# Binding the HRDC Domain-Containing Protein: A Step-by-Step Workshop

The target is an HRDC domain-containing protein, and the sequence shown may be one domain of it.

Target sequence: MKCKVFRLRVDGEYQAEDEEHLNQFLEAVKVHQVHSAFVGAELNYWSVLIYYDEIVQEPVKDSINSALTSEIPLNSMQKKLFDILIKWRDTQAEYENLPAYVVCYNQWIREIVTMPVKTLEDFKKIKGFGERRIKKYGEQILKIMEVYQKIS

Starting binder sequence: QKSKGKSKSKEVIEEIEELVAKLKKEVKEIIKKGGGDNPENRFKIIFLKFIIMILSEILKEIKQ

Co-folded model of the target and the binder:
Amino acid sequence: MKCKVFRLRVDGEYQAEDEEHLNQFLEAVKVHQVHSAFVGAELNYWSVLIYYDEIVQEPVKDSINSALTSEIPLNSMQKKLFDILIKWRDTQAEYENLPAYVVCYNQWIREIVTMPVKTLEDFKKIKGFGERRIKKYGEQILKIMEVYQKIS
Amino acid sequence: QKSKGKSKSKEVIEEIEELVAKLKKEVKEIIKKGGGDNPENRFKIIFLKFIIMILSEILKEIKQ
Repeated sequence: MKCKVFRLRVDGEYQAEDEEHLNQFLEAVKVHQVHSAFVGAELNYWSVLIYYDEIVQEPVKDSINSALTSEIPLNSMQKKLFDILIKWRDTQAEYENLPAYVVCYNQWIREIVTMPVKTLEDFKKIKGFGERRIKKYGEQILKIMEVYQKIS
Repeated sequence: QKSKGKSKSKEVIEEIEELVAKLKKEVKEIIKKGGGDNPENRFKIIFLKFIIMILSEILKEIKQ
């Protein structure tokens, strides 16, 4: 069991962002308890303490297709780009204080580099990579792909 | 003639170094405007710093 504290600012332009951030987390974990307290300071906010468990694995199992996809070797360029995107994803998860898979599963990163994804519309071909993730992360992922391709 | 490899490496290094300098300047400009605490700007700064880190690693590999 783990705990995490969120701050939901109720003033200004941050409220919708903080609510979306909390909802993204709540959808991705098994919540056990929630405690909240209002803090009146220069910026008013709710301090929300959540006790939770991570969902250790993406649900599936093992389907044979899934295993075969993850065993197909990446070429040298794809492997380097995969490792770069893993670093990006981990950096982003640390900054947002989210479990890594909430940002992006390793399987999706593999699909991104092997397809490869070239436009925001291409993300729709990745099952489970929904509109919220495309809107939030899609342009950053494409920029990384573009920069790496330009210099290699 | 196959001497292009050395000239191409020098051009790539210069392009990467120029891009790194531009990105570092962009990060400084965002922070100077007092936007470093703004969440949208922090999201952008984190991404720009990530790209700078990756380009610096690539430069290190090419110069070896």

Structures and binding effects alike are computed: a model predicts each complex and scores its interface, and nothing here is measured in a laboratory.

## Step 1: Valine 12 to threonine

Q: Val12 sits in the binder's first helix. What does a threonine of similar size but greater polarity do there?

A: The mutation is predicted to destabilize the complex, so the starting design remains the current lead. Val12 makes only a light contact with the target's Ile151, and Thr12 makes the same light contact. The listed contacts therefore don't explain the drop.

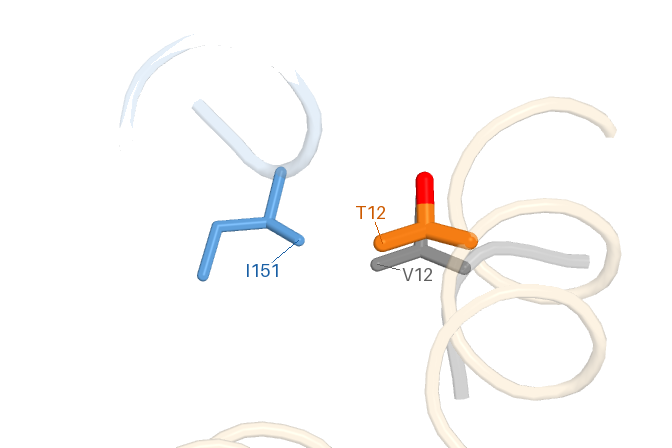
Valine 12 to threonine, with the old side chain in gray, the new one in orange and the target's Ile151 in blue. Only one of the repeated predictions is pictured each time, with dashes for its possible hydrogen bonds; the text goes by what most predictions agree on, which may be fewer bonds.

## Step 2: Isoleucine 16 to glutamate

Q: One helical turn further along helix 1 is Ile16. How does the complex respond to a negatively charged side chain here?

A: Predicted affinity falls sharply, and the current lead stays in place. In the lead, Ile16 rests against the target's Ile151, one greasy side chain against another. With Glu16 the model no longer settles on a trustworthy binding arrangement. A likely reason is that a charged group is a poor partner for the hydrophobic Ile151.

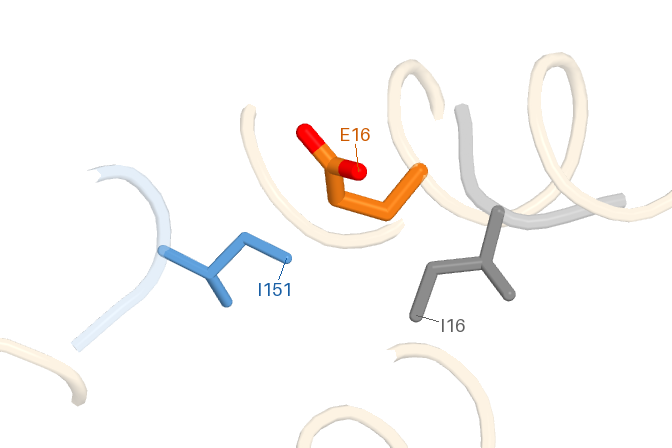
Isoleucine 16 to glutamate, drawn with the target's Ile151.

## Step 3: Glutamate 57 to arginine

Q: Glu57 lies toward the end of the binder's second helix. What follows from reversing its charge?

A: This mutation is expected to hurt badly, and it is not kept. Glu57 forms a salt bridge with the target's Lys87. Arg57 brings a positive charge to a positive neighbor, so repulsion probably replaces attraction. The model gives no reliable placement for the altered binder.

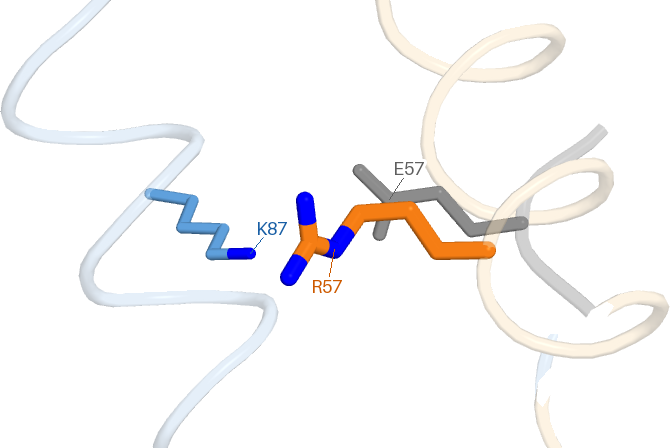
Glutamate 57 to arginine, drawn with the target's Lys87.

## Step 4: Phenylalanine 43 to threonine and phenylalanine 50 to tryptophan

Q: Two helix 2 aromatics change together: Phe43 becomes small and polar, while Phe50 becomes larger. What is the combined effect?

A: The pair is expected to be a much weaker binder, and the lead is unchanged. Phe43 had packed against the target's Lys136, Tyr137 and Gln140. Phe50 had touched Ile84, Lys87, Trp88, Thr91 and Ile144, a broad set of neighbors. Neither replacement has a dependable position in the new model. Tryptophan may be too bulky for the space Phe50 fills, but this pair can't say which mutation does the damage.

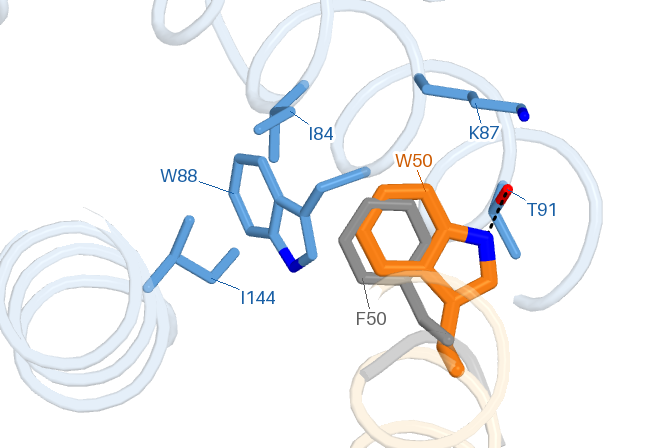
Phenylalanine 50 to tryptophan, drawn with the target's Ile84, Lys87, Trp88, Thr91 and Ile144.

## Step 5: Asparagine 38 to aspartate and phenylalanine 47 to leucine

Q: Asn38 is in the loop before helix 2, and Phe47 is within that helix. What happens when the first gains a negative charge and the second loses its ring?

A: Together they are predicted to destabilize the complex strongly, so neither is carried forward. Asn38 only grazes the target's Glu13 and Tyr14, whereas Phe47 packs against Trp88, Gln140, Lys143 and Ile144. The model finds no convincing pose for the double mutant. Added negative charge near Glu13 and a lost aromatic ring near Trp88 could each contribute; the test doesn't separate them.

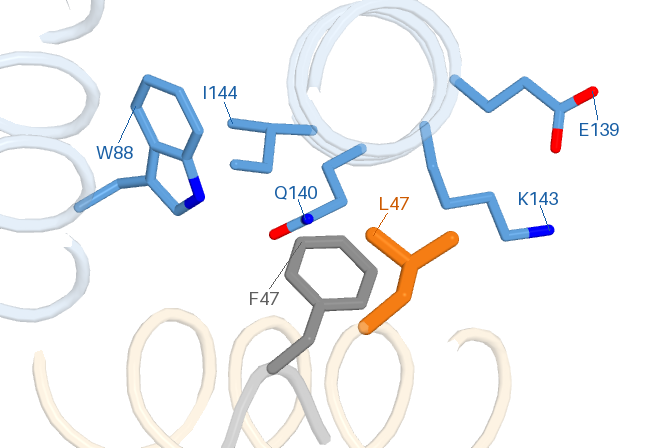
Phenylalanine 47 to leucine, drawn with the target's Trp88, Glu139, Gln140, Lys143 and Ile144.

## Step 6: Arginine 42 to isoleucine

Q: Arg42 is near the start of helix 2. Does a hydrophobic side chain serve better than a charged one?

A: No: predicted affinity falls by a large margin, and Arg42 stays. Oddly, the contact itself grows. Arg42 just brushes the target's Tyr95, while Ile42 packs against it properly. The contacts don't account for the loss, which is a reminder that more touching need not mean a better predicted interface.

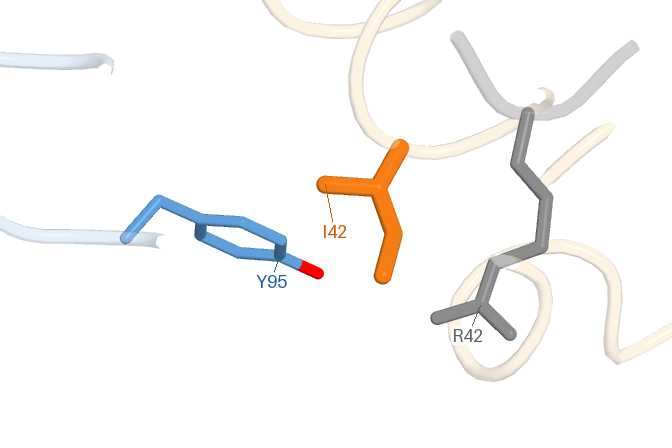
Arginine 42 to isoleucine, drawn with the target's Tyr95.

## Step 7: Phenylalanine 50 to glutamate and isoleucine 54 to serine

Q: Phe50 and Ile54 are one turn apart on helix 2. What if both give way to polar side chains?

A: The double mutant is expected to be a far weaker binder, and the lead holds. Phe50 had packed on the target's Ile84, Lys87, Trp88, Thr91 and Ile144, and Ile54 on Ile84. With both hydrophobic groups gone, the model offers no credible arrangement. Losing greasy surface beside Ile84 is a plausible cause, though the two contributions remain tangled.

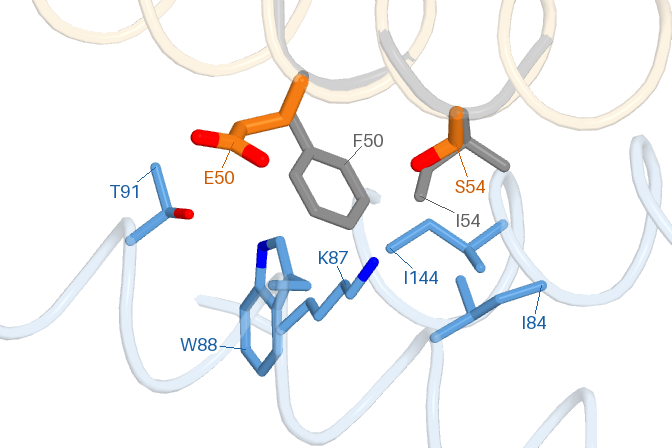
Phenylalanine 50 to glutamate and isoleucine 54 to serine, laid onto the earlier design's pose, with the target's Ile84, Lys87, Trp88, Thr91 and Ile144.

## Step 8: Phenylalanine 47 to tyrosine and phenylalanine 50 to leucine

Q: These mutations are gentler: Phe47 gains a hydroxyl, and Phe50 becomes a smaller hydrophobic residue. How does the pair fare?

A: It is still predicted to destabilize the complex severely, and both phenylalanines remain. In the lead they share the target's Trp88 and Ile144, with Phe47 also reaching Gln140 and Lys143. The mutant has no firm predicted pose. The added polarity, the lost ring or both may be at fault.

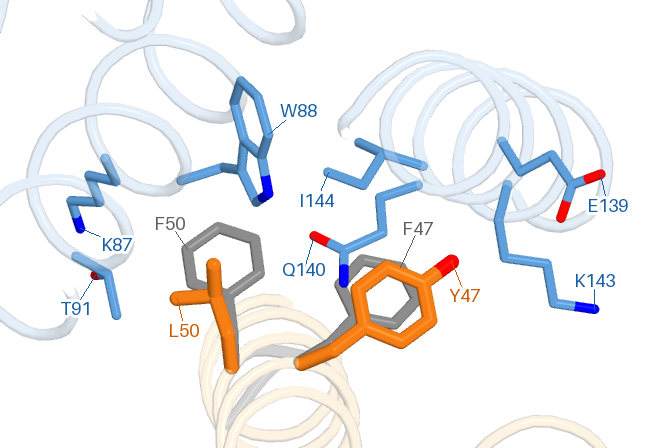
Phenylalanine 47 to tyrosine and phenylalanine 50 to leucine, laid onto the earlier design's pose, with the target's Lys87, Trp88, Thr91, Glu139, Gln140, Lys143 and Ile144.

## Step 9: Isoleucine 46 to histidine

Q: Ile46 is in the middle of helix 2. What does a polar, aromatic histidine do in its place?

A: Histidine is expected to enhance affinity, and this version becomes the current lead. Ile46 packs only on the target's Tyr95; His46 packs on Thr91, Gln92 and Tyr95. A ring with polar character probably suits this mixed group of neighbors. Elsewhere, the binder's Ile51 now packs on Ile144 and its Met53 on Lys87.

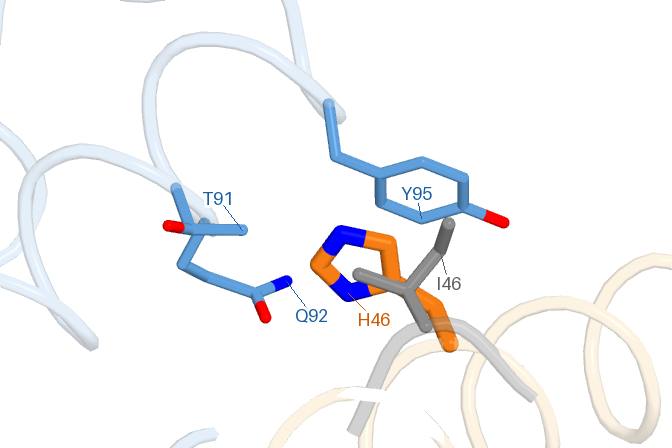
Isoleucine 46 to histidine, drawn with the target's Thr91, Gln92 and Tyr95.

## Step 10: Leucine 55 to glutamate

Q: With His46 in place, attention moves to Leu55 in helix 2. What does a negative charge do here?

A: The mutation is predicted to destabilize the complex, so Leu55 stays. Leu55 packs on the target's Val147. Glu55 instead forms a hydrogen bond with Tyr148 and packs against it, and Ile54 turns to Tyr148 too. The binder loses Ile16 on Ile151, Ile51 on Ile144 and Ile54 on Ile84. One new polar contact probably doesn't repay that much lost hydrophobic packing.

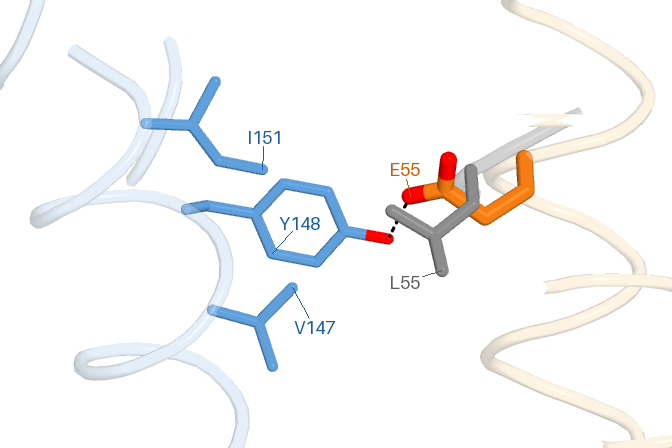
Leucine 55 to glutamate, drawn with the target's Val147, Tyr148 and Ile151.

## Step 11: Phenylalanine 43 to tyrosine and leucine 55 to tyrosine

Q: Two tyrosines enter helix 2 at once. What is their joint effect?

A: They are expected to reduce affinity greatly, and the lead is retained. Phe43 packs on the target's Gln92, Lys136, Tyr137 and Gln140, while its backbone hydrogen-bonds to Tyr95. Tyr43 gains hydrogen bonds to Gln92 and Gln140 but gives up packing on Lys136 and Tyr137. Tyr55 still packs on Val147, and Ile51 lets go of Ile144. The contact changes are too mixed to explain so large a fall.

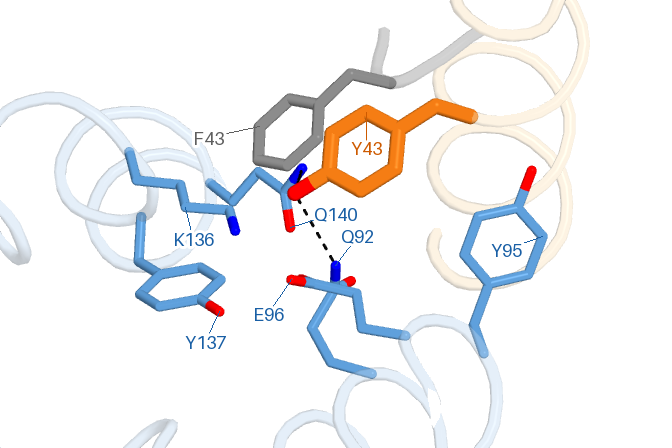
Phenylalanine 43 to tyrosine, drawn with the target's Gln92, Tyr95, Glu96, Lys136, Tyr137 and Gln140.

## Step 12: Aspartate 37 to serine and phenylalanine 43 to valine

Q: Asp37 lies in the loop, and Phe43 in helix 2. What happens if one loses its charge and the other its ring?

A: Predicted affinity is essentially unchanged, and the lead is not replaced. Residue 37 has no steady contact with the target before or after. Val43 retains only faint contact with Tyr95 and Gln140, and Phe50 loses its touch on Ile84. Much of the packing by Phe43 therefore seems dispensable, unless the two mutations offset each other.

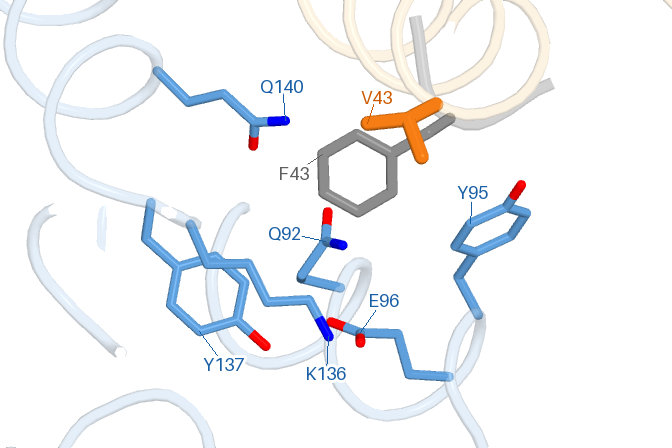
Phenylalanine 43 to valine, drawn with the target's Gln92, Tyr95, Glu96, Lys136, Tyr137 and Gln140.

## Step 13: Valine 12 to asparagine and phenylalanine 50 to methionine

Q: Here Val12 in helix 1 becomes polar, and Phe50 in helix 2 becomes a flexible, ring-free hydrophobic residue. What follows?

A: The combination is expected to hurt a great deal, and it is set aside. Val12 had only a light contact with the target's Ile151, whereas Phe50 had its full set: Ile84, Lys87, Trp88, Thr91 and Ile144. The model can't place the mutant with any assurance. Methionine's lack of an aromatic ring may matter, but asparagine 12 was changed alongside it.

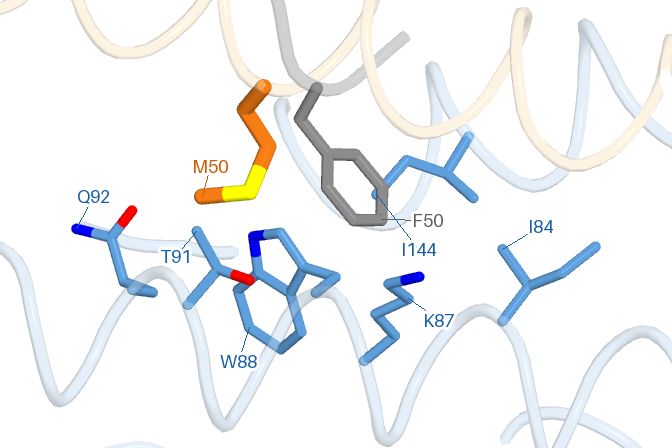
Phenylalanine 50 to methionine, drawn with the target's Ile84, Lys87, Trp88, Thr91, Gln92 and Ile144.

## Step 14: Phenylalanine 43 to glycine

Q: What if Phe43 loses its side chain altogether, with nothing else altered?

A: The complex is predicted to be about as stable as before, so the lead stands. Gly43 keeps just a slight contact with the target's Tyr95; the packing on Gln92, Lys136, Tyr137 and Gln140 disappears, as does the backbone hydrogen bond to Tyr95. This single mutation suggests that the large side chain contributes little overall.

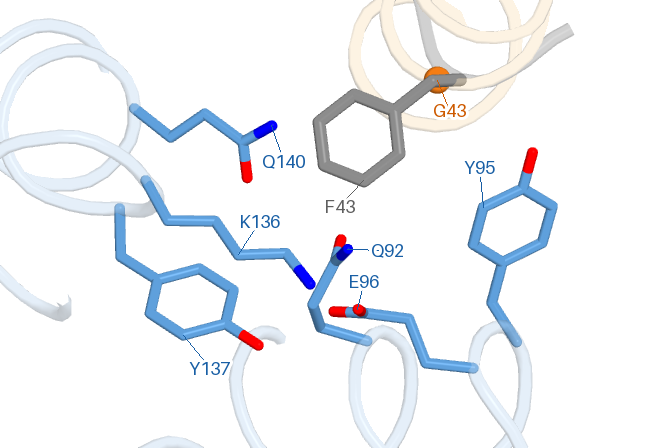
Phenylalanine 43 to glycine, drawn with the target's Gln92, Tyr95, Glu96, Lys136, Tyr137 and Gln140.

## Step 15: Arginine 42 to alanine and phenylalanine 43 to methionine

Q: Two neighbors at the start of helix 2 change together. How does the predicted binding shift?

A: It barely moves, and the lead remains as it was. Ala42 brushes the target's Tyr95 much as Arg42 did. Met43 keeps the backbone hydrogen bond to Tyr95 and packs on Tyr95, Lys136 and Tyr137, while Ile51 loses Ile144. Position 43 again appears tolerant, though a paired test could hide opposing effects.

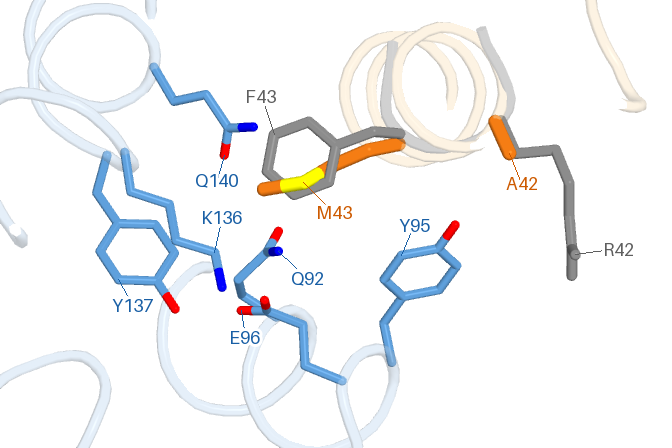
Arginine 42 to alanine and phenylalanine 43 to methionine, drawn with the target's Gln92, Tyr95, Glu96, Lys136, Tyr137 and Gln140.

## Step 16: Leucine 23 to phenylalanine and phenylalanine 43 to alanine

Q: Helix 1 gains an aromatic ring at position 23, while helix 2 loses one at position 43. What is the result?

A: The pair is expected to be a stronger binder, and both mutations enter the new current lead. Leu23 had no steady contact with the target; Phe23 packs on Lys143 and Val147. Ala43 gives up the side-chain packing but keeps the backbone hydrogen bond to Tyr95. The new contacts make Phe23 the likelier source of the gain, yet neither mutation was tried alone. One blemish is that the binder's Lys22 now sits near Lys143, a like charge.

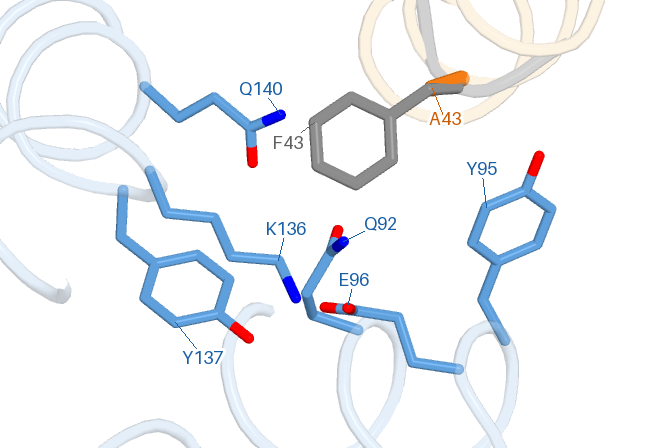
Phenylalanine 43 to alanine, drawn with the target's Gln92, Tyr95, Glu96, Lys136, Tyr137 and Gln140.

## Step 17: Isoleucine 54 to leucine

Q: Leucine has the same atoms as isoleucine in a different branching pattern. Does that matter at position 54 in helix 2?

A: Apparently so: predicted affinity falls, and Ile54 is kept. Both side chains pack on the target's Ile84, so the contacts give no reason for the difference. A subtle matter of shape is possible, but unproven.

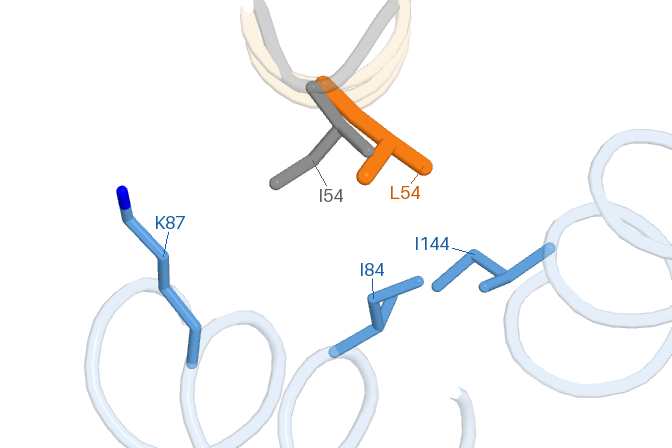
Isoleucine 54 to leucine, drawn with the target's Ile84, Lys87 and Ile144.

## Step 18: Glutamate 15 to valine

Q: Glu15 is in helix 1. What changes when its negative charge is swapped for a small hydrophobic group?

A: Very little is expected to change, and the lead carries on unaltered. Both Glu15 and Val15 only skim the target's Lys150 and Ile151. Lys22 also comes near Lys150, another like-charge pairing. Since the contact is so light, its chemistry probably counts for little.

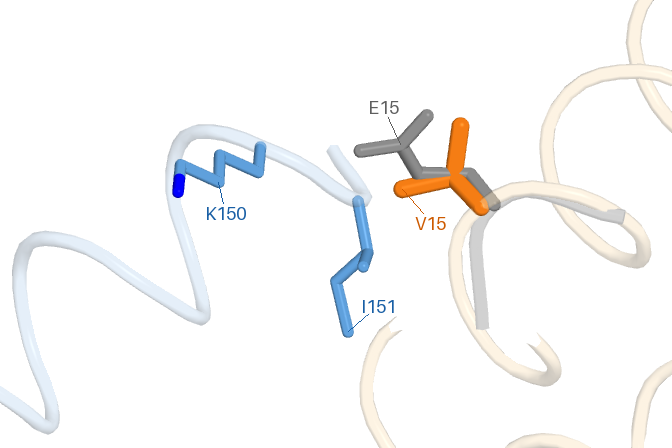
Glutamate 15 to valine, drawn with the target's Lys150 and Ile151.

## Step 19: Valine 12 to glycine

Q: Back at position 12 in helix 1, what does removing the side chain do?

A: The predicted strength of binding holds level, so Val12 stays in the lead. Gly12 loses the light touch on the target's Ile151, at no evident cost. That contact seems to add little.

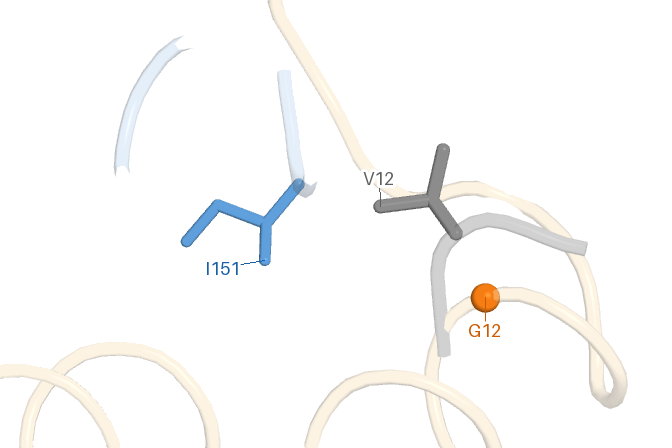
Valine 12 to glycine, drawn with the target's Ile151.

## The best design and what the target wants

The best design overall is the lead from step 16, carrying histidine 46, phenylalanine 23 and alanine 43. It is predicted to bind far better than the starting design.

Final binder sequence: QKSKGKSKSKEVIEEIEELVAKFKKEVKEIIKKGGGDNPENRAKIHFLKFIIMILSEILKEIKQ

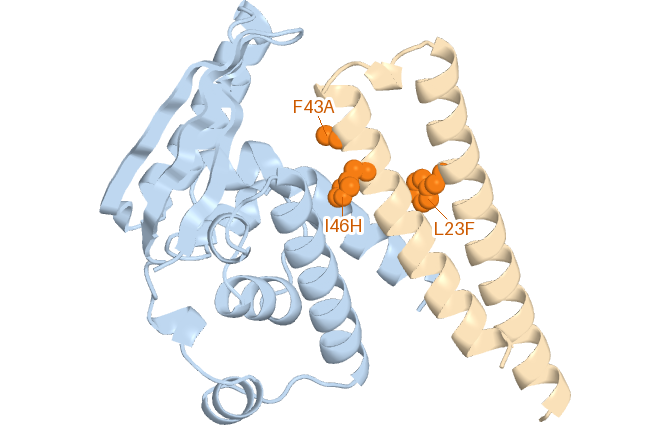
The whole final complex, with the target in pale blue, the binder in pale orange and the side chains that differ from the start as orange spheres.

The predictions favor a hydrophobic core on helix 2. Phe50 and Phe47 sit among the target's Trp88 and Ile144, and every replacement tried at either position came with a large predicted loss. Keep both aromatic, with the caution that each was always changed alongside another residue. Ile54, against Ile84, is best left as isoleucine; even leucine is predicted to be worse.

Around that core, Ile16 should stay hydrophobic against Ile151, and Leu55 against Val147. Glutamate is disfavored at both. Position 46 favors histidine beside Thr91 and Tyr95. Position 23 looks promising for phenylalanine against Lys143 and Val147, although its benefit was never isolated.

Charge matters at the edge. Glu57 pairs with Lys87, and reversing its charge is predicted to be very costly. Glu61, never varied, makes a similar salt bridge with Lys80. Avoid adding positive charge near these lysines.

Position 43 is forgiving: glycine alone makes no real difference, and valine and methionine are neutral in pairs, though threonine and tyrosine appear only in pairs that do badly. Position 15 tolerates valine. Position 12 accepts glycine but not, by prediction, threonine, for reasons the contacts don't reveal. Avoid isoleucine at position 42, where extra packing on Tyr95 accompanies a much poorer prediction.